# A minibinder interface on Natronospirillum acyloxyacyl hydrolase

The surface covered by the binder on Natronospirillum acyloxyacyl hydrolase was a face of β-strands, largely hydrophobic but interrupted by serines and a histidine. Beside it lay a polar, acidic loop and another loop bearing aromatic residues and an arginine. The 83-residue minibinder laid helix 3 across the strands, while helix 2 met the polar loop.

Target sequence: MRVLALLLTLTLLADPVQADTANDRTAAYLRIFIGQVDVGRDEADSQYGLEWQSAERWSRFELTPYVGLLRTRHASHMLYAGVQRRTAIRQDGLGPALLVGFAPGLYHHGGNSDTDLGFPLQFKSSVGIDYEFPDSTRMGLHFSHISNASLADDNPGTELLTLKYGLNF

Starting binder sequence: MYDEFVRELFRIRRSAKNRREFRRRFRDLQRRFYRRFFRRFFRRFRNASSPEERSDLIAELFIFLFFMNWMSFVANRIIFPEQ

The two are predicted to dock like this:
């Protein structure tokens, strides 16, 4: 069932792989991204932004801190900070990898057609696939859900589909 | 805990008269599980004896919050979608 697929994703996050193939530290990344918000709805909007990932790994779950800022075409914004887990499929770390992320953030509703999420505190849960190239750049496709996790009485939520391009430094 | 949450979610879906009642009862369900998780979490965090133990507890918190946030997507888009 769909719950099993979610639990499988969390199991991958909770089972640290020997992802550090030759190094004690992961690389830092700056990502630029574009995509959609309110995916699958008639009034879907475009969104874009920047995301910075630390090189530092945190805890035995190999979580890396990251921060991002997204903006929709109708001027909704979200500043978010959280953790993500990258699990490379190949031993050398190149090619495909799975990413799972969770980030609290501050949301501002901008335009009429964007879903009004109704509460400034929101949580972004993400799953995605990255591909690392030999020059250490990355490209990825991510699916995310933003909601206030029922902290407010109304929790409309939205979905994002995002293409990210990452630069190492 | 997670299997219990899913069972309760489907129970609410079967018994709710309309989407408005479903959403209210789903919110209340999430809030009950937040209270239960955080009571246990704060006790364990206060009693933790090492930085490694505290880091693992924080990771458990993020896993729980990830699950609860994702369940909002499942409830509102899969179990009882808008018409």

All structures and effects described here were computed, not measured. Each step tested an edit on the baseline, meaning the best design up to that point.

## The strand face and its margin

The first step, W70S, replaced a helix 3 tryptophan that rested against target S125, V127, F143 and H145. The edit was predicted to be neutral and was not kept. Serine only grazed target S125, and the contacts did not explain why losing so much packing was tolerated.

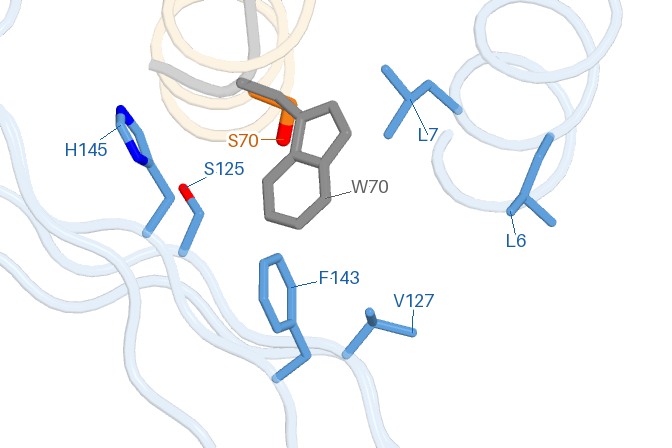
W70S near target S125, V127, F143 and H145, with the old side chain in gray, the new one in orange and target residues in blue. The close-ups each come from a single predicted structure, whose polar contacts are dashed; the text follows the consensus of the predictions, so the two can differ.

L65G removed a helix 3 side chain that lay against target F102. It was predicted to boost binding greatly and entered the baseline. Glycine made only marginal contact with target F102 and S125, while binder F66 gained a backbone hydrogen bond to target S125 and binder W70 lost its packing against target H145. Leucine may have crowded the strands, so that its removal let the helix seat better despite glycine's low helical propensity.

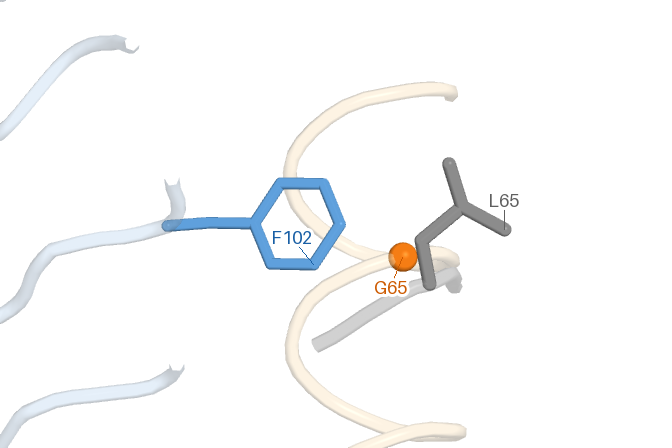
L65G beside target F102.

The neighboring F66 covered target V100, F102, S125 and V127 before the edit F66L. The prediction was essentially unchanged, and the baseline stood. Leucine retained target V100 and F102, while binder F62 gained contacts with target L63 and V100, and binder W70 with target S126, possibly compensating for the missing ring.

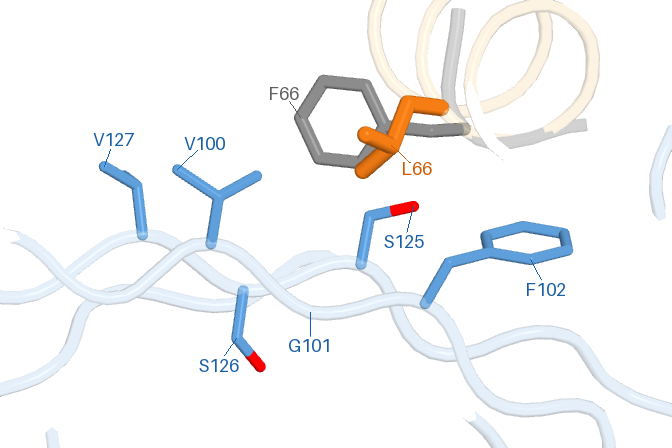
F66L with target V100, F102, S125 and V127.

Earlier in helix 3, D56G replaced an aspartate that formed a salt bridge with target R60. The variant came out level in the prediction and was set aside. Glycine had no persistent target contact, suggesting that this ion pair contributed little.

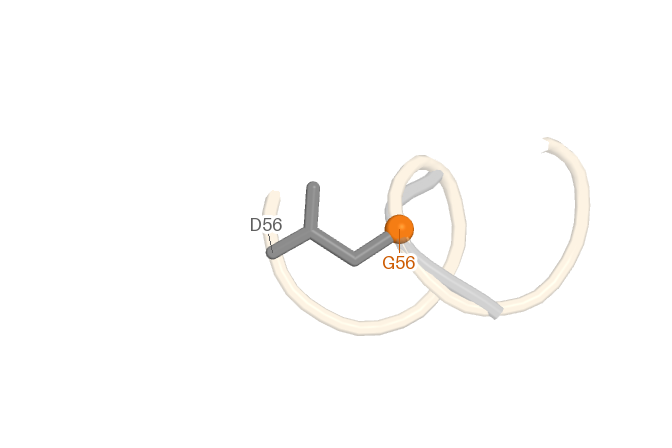
D56G, with the old binder overlaid on the new pose and no target residue near enough to draw.

## The polar loop and positions along helix 3

In helix 2, Y34E replaced a tyrosine that lay against target A149 and L151 and hydrogen-bonded to the A149 backbone. The edit was computed to be unfavorable, so tyrosine stayed. Glutamate merely brushed target A149, and contacts shifted along both helices. Lost ring packing, the missing hydrogen bond and a negative charge near an acidic loop could each have contributed.

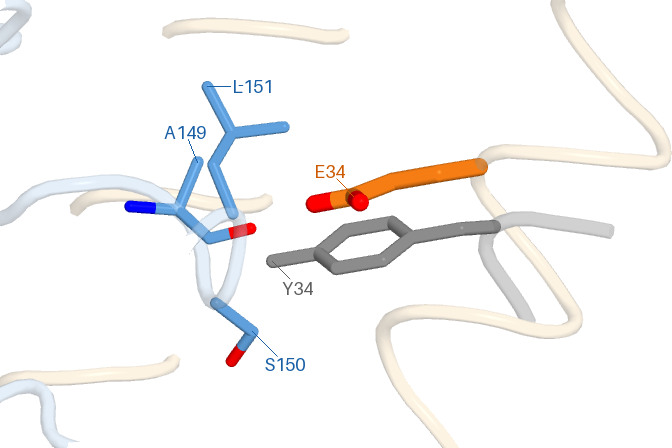
Y34E beside target A149, S150 and L151.

S72H changed a helix 3 serine that lightly contacted target H145, S147, A149 and N155, where the strands met the polar loop. It came out ahead in the prediction and joined L65G in the baseline. Histidine fitted against target H145, S147 and N155, hydrogen-bonding to H145 and to both the side chain and backbone of N155. Its ring probably supplied the reach and polarity to engage groups that serine had only approached.

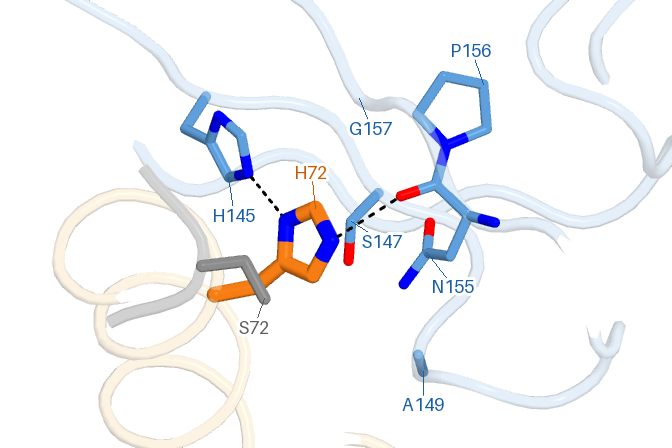
S72H among target H145, S147, A149 and N155.

The next step, D56N, substituted an amide for the carboxylate paired with target R60. Predicted binding hardly moved, and aspartate was retained. Asparagine formed a hydrogen bond to the same arginine, consistent with the charge being dispensable.

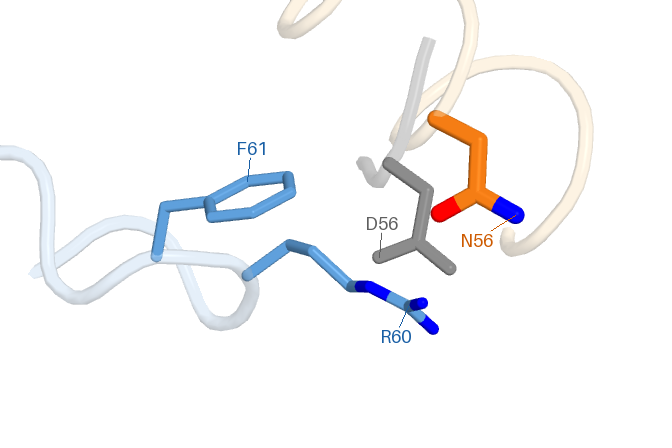
D56N near target R60 and F61.

L61I altered a helix 3 leucine with no lasting contact with the target. It was predicted to be neutral and was not adopted. Isoleucine also stayed clear of the target. Elsewhere, contacts gained with target W58, R60 and F61 may have offset those lost with target S147, A149 and S150.

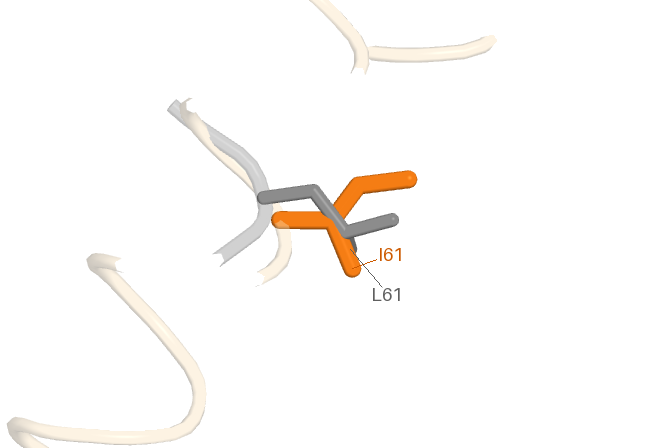
L61I, with the old binder superimposed on the new pose and no target residue within drawing range.

H72T replaced the histidine that engaged target H145, S147 and N155. This edit was predicted to diminish binding, and histidine remained. Threonine made only glancing contacts, much as serine had, and binder N69 and F73 lost backbone-mediated hydrogen bonds to target S147 and H145, respectively. Both small hydroxyl side chains appeared too short to bridge this site.

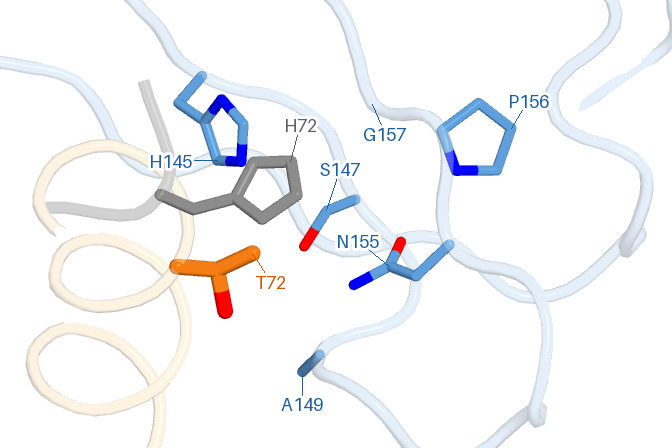
H72T among target H145, S147, A149 and N155.

In helix 2, R27K exchanged an arginine that met target D153 through packing, a salt bridge and a hydrogen bond to its backbone. The computed effect was negligible, leaving the baseline unchanged. Lysine lost the hydrogen bond but kept the other interactions and also reached target S150, so either long, positive side chain seemed adequate.

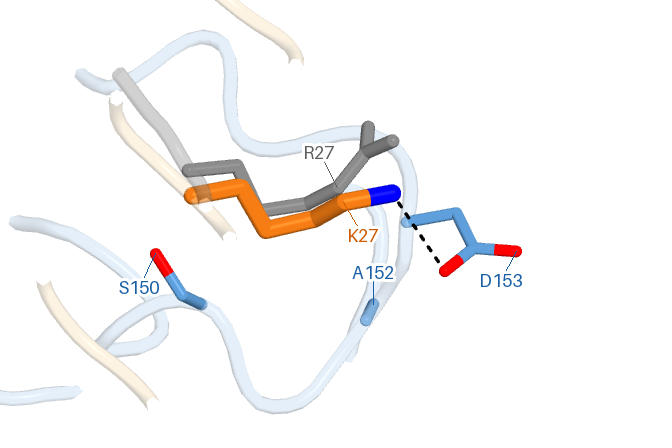
R27K with target S150, A152 and D153.

## The charged flanks of helix 3

E52A removed a charge early in helix 3, where glutamate had no stable partner on the target. The variant came out even in the prediction and was not carried forward. Alanine likewise found no partner, as expected for a position outside the main interface.

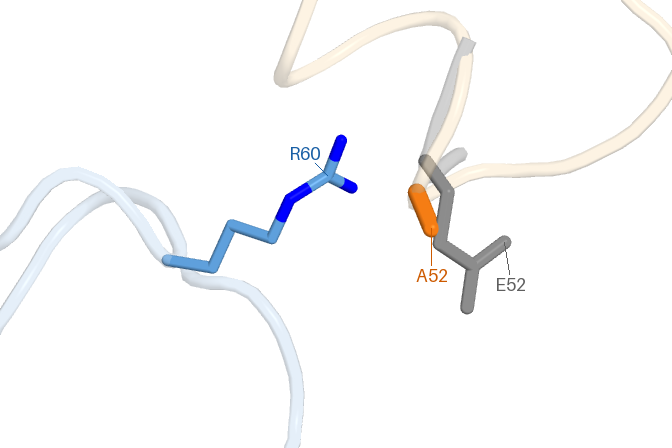
E52A in the vicinity of target R60.

E52Q converted the same unengaged glutamate to its amide. This too was predicted to be neutral, and glutamate stayed. Glutamine just reached target R60, apparently too lightly to matter.

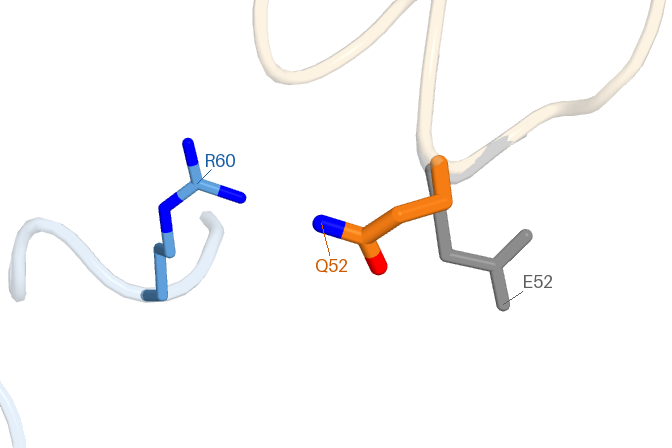
E52Q near target R60, with the old binder laid over the new pose.

D56E lengthened the acidic side chain that paired with target R60. No appreciable change in binding was predicted, and the baseline held. Glutamate preserved the salt bridge and added packing against the arginine. With glycine, asparagine and glutamate all matching aspartate, this contact appeared unimportant, perhaps because water competes well for peripheral charges.

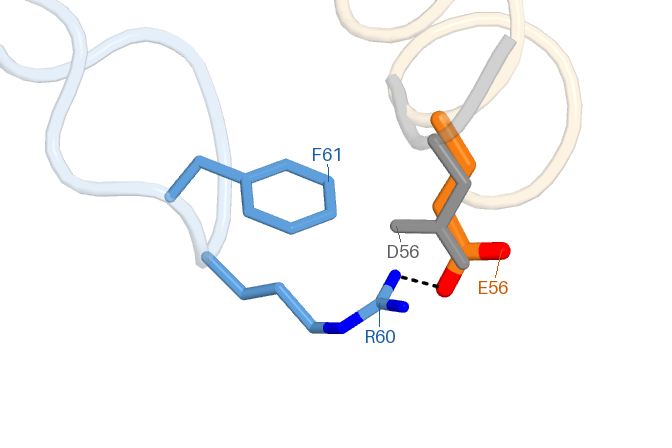
D56E beside target R60 and F61.

At the far end of helix 3, R77N replaced an arginine that lay against target E159 in a salt bridge and hydrogen-bonded to the backbone of target P156 and G157, but also sat near the positive target R41. The edit was computed to be neutral and was dropped. Asparagine formed a hydrogen bond with target E159. Relief of charge repulsion may have balanced the lost interactions.

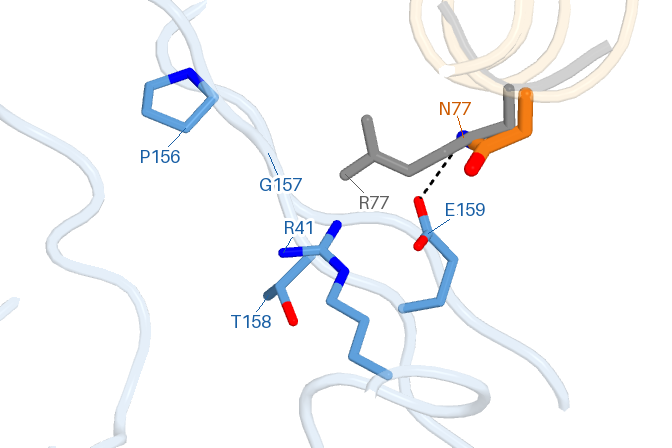
R77N with target R41, P156, G157 and E159.

## Nonpolar positions on and off the interface

F45Y added a hydroxyl to a helix 2 phenylalanine that made no regular target contact. The prediction placed it level with the baseline, which was retained. Tyrosine was equally uninvolved, presumably leaving its hydroxyl without a partner on the target.

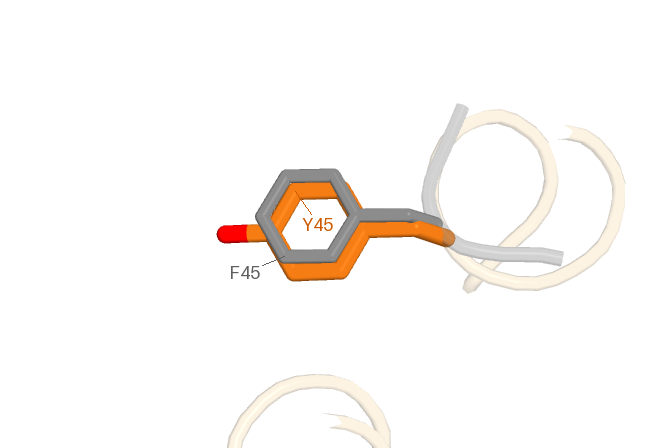
F45Y, with the old binder overlaid on the new pose and no target residue close enough to show.

F66S put a small polar residue in place of the helix 3 ring covering target V100, F102, S125 and V127. It was predicted to be neutral and was not kept. Serine only skimmed target G101, F102 and S125, and some contacts around the polar loop were lost, but binder F62 gained packing with target V100, and binder W70 with target S126 and S144. As with leucine here, the flanking aromatics may have compensated.

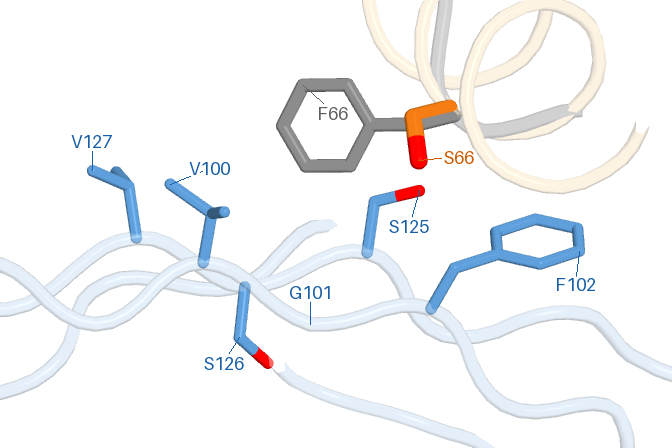
F66S with target V100, G101, F102, S125 and V127.

A59L enlarged a helix 3 alanine that sat against target F61. Computed binding stayed about the same, so alanine remained. Leucine met the same ring and no additional partner, suggesting that there was room for bulk but little to gain from it.

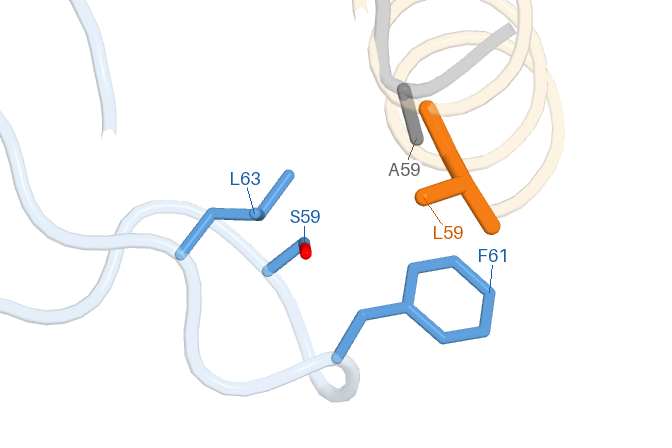
A59L near target S59, F61 and L63.

F42V shortened a helix 2 phenylalanine that lacked sustained contact with the target. It came out neither ahead nor behind in the prediction and was not adopted. Valine also formed no lasting contact, which probably accounted for the result.

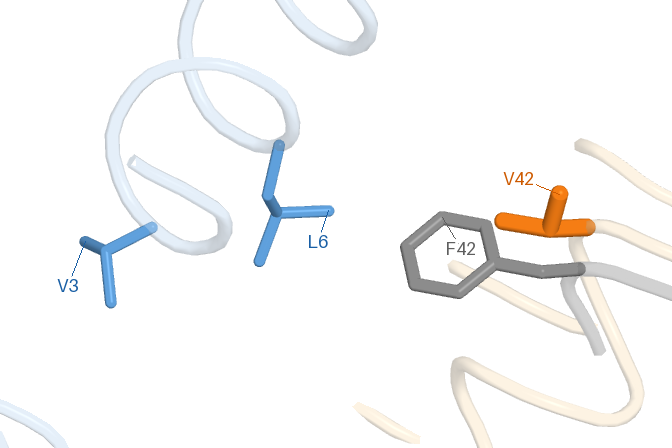
F42V in the vicinity of target V3 and L6.

## The interface as a whole

The best design was L65G+S72H, which came out far ahead of the starting binder in the prediction and had a confidently modelled interface.

Final binder sequence: MYDEFVRELFRIRRSAKNRREFRRRFRDLQRRFYRRFFRRFFRRFRNASSPEERSDLIAELFIFGFFMNWMHFVANRIIFPEQ

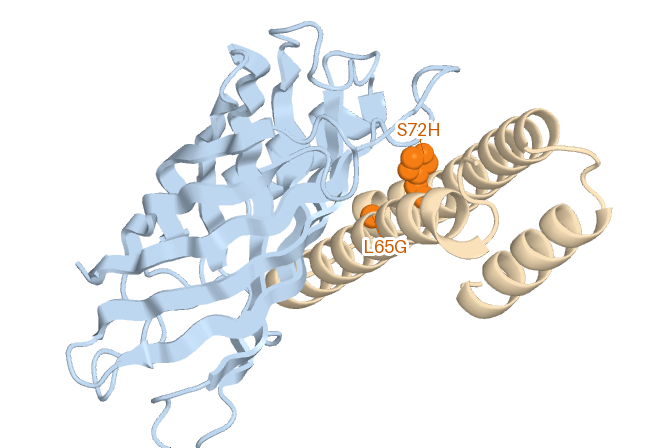
The final complex, with the target in pale blue, the binder in pale orange and the side chains changed by L65G+S72H as orange spheres.

In this model, binder F62, F66, W70 and F73 covered the strands, and binder N69 hydrogen-bonded to target F123, S125, H145 and S147. Binder R23, R27, Q30, R31 and Y34 lined the polar loop, with R27 and R31 complementing target D153. Of these binder positions, only 27, 34, 66 and 70 were edited, so the roles of the others rested on contacts alone. Position 27 accepted lysine, and either ring at 66 or 70 could be given up, although their joint removal was not tested. The binder's charges at 52, 56 and 77 were individually dispensable.

The predictions favored a binder with glycine at 65 opposite target F102, histidine at 72 to bridge target H145 and N155, and tyrosine at 34 against target A149. They argued against the bulk of leucine at 65, a short serine or threonine at 72, and glutamate at 34 beside the acidic loop.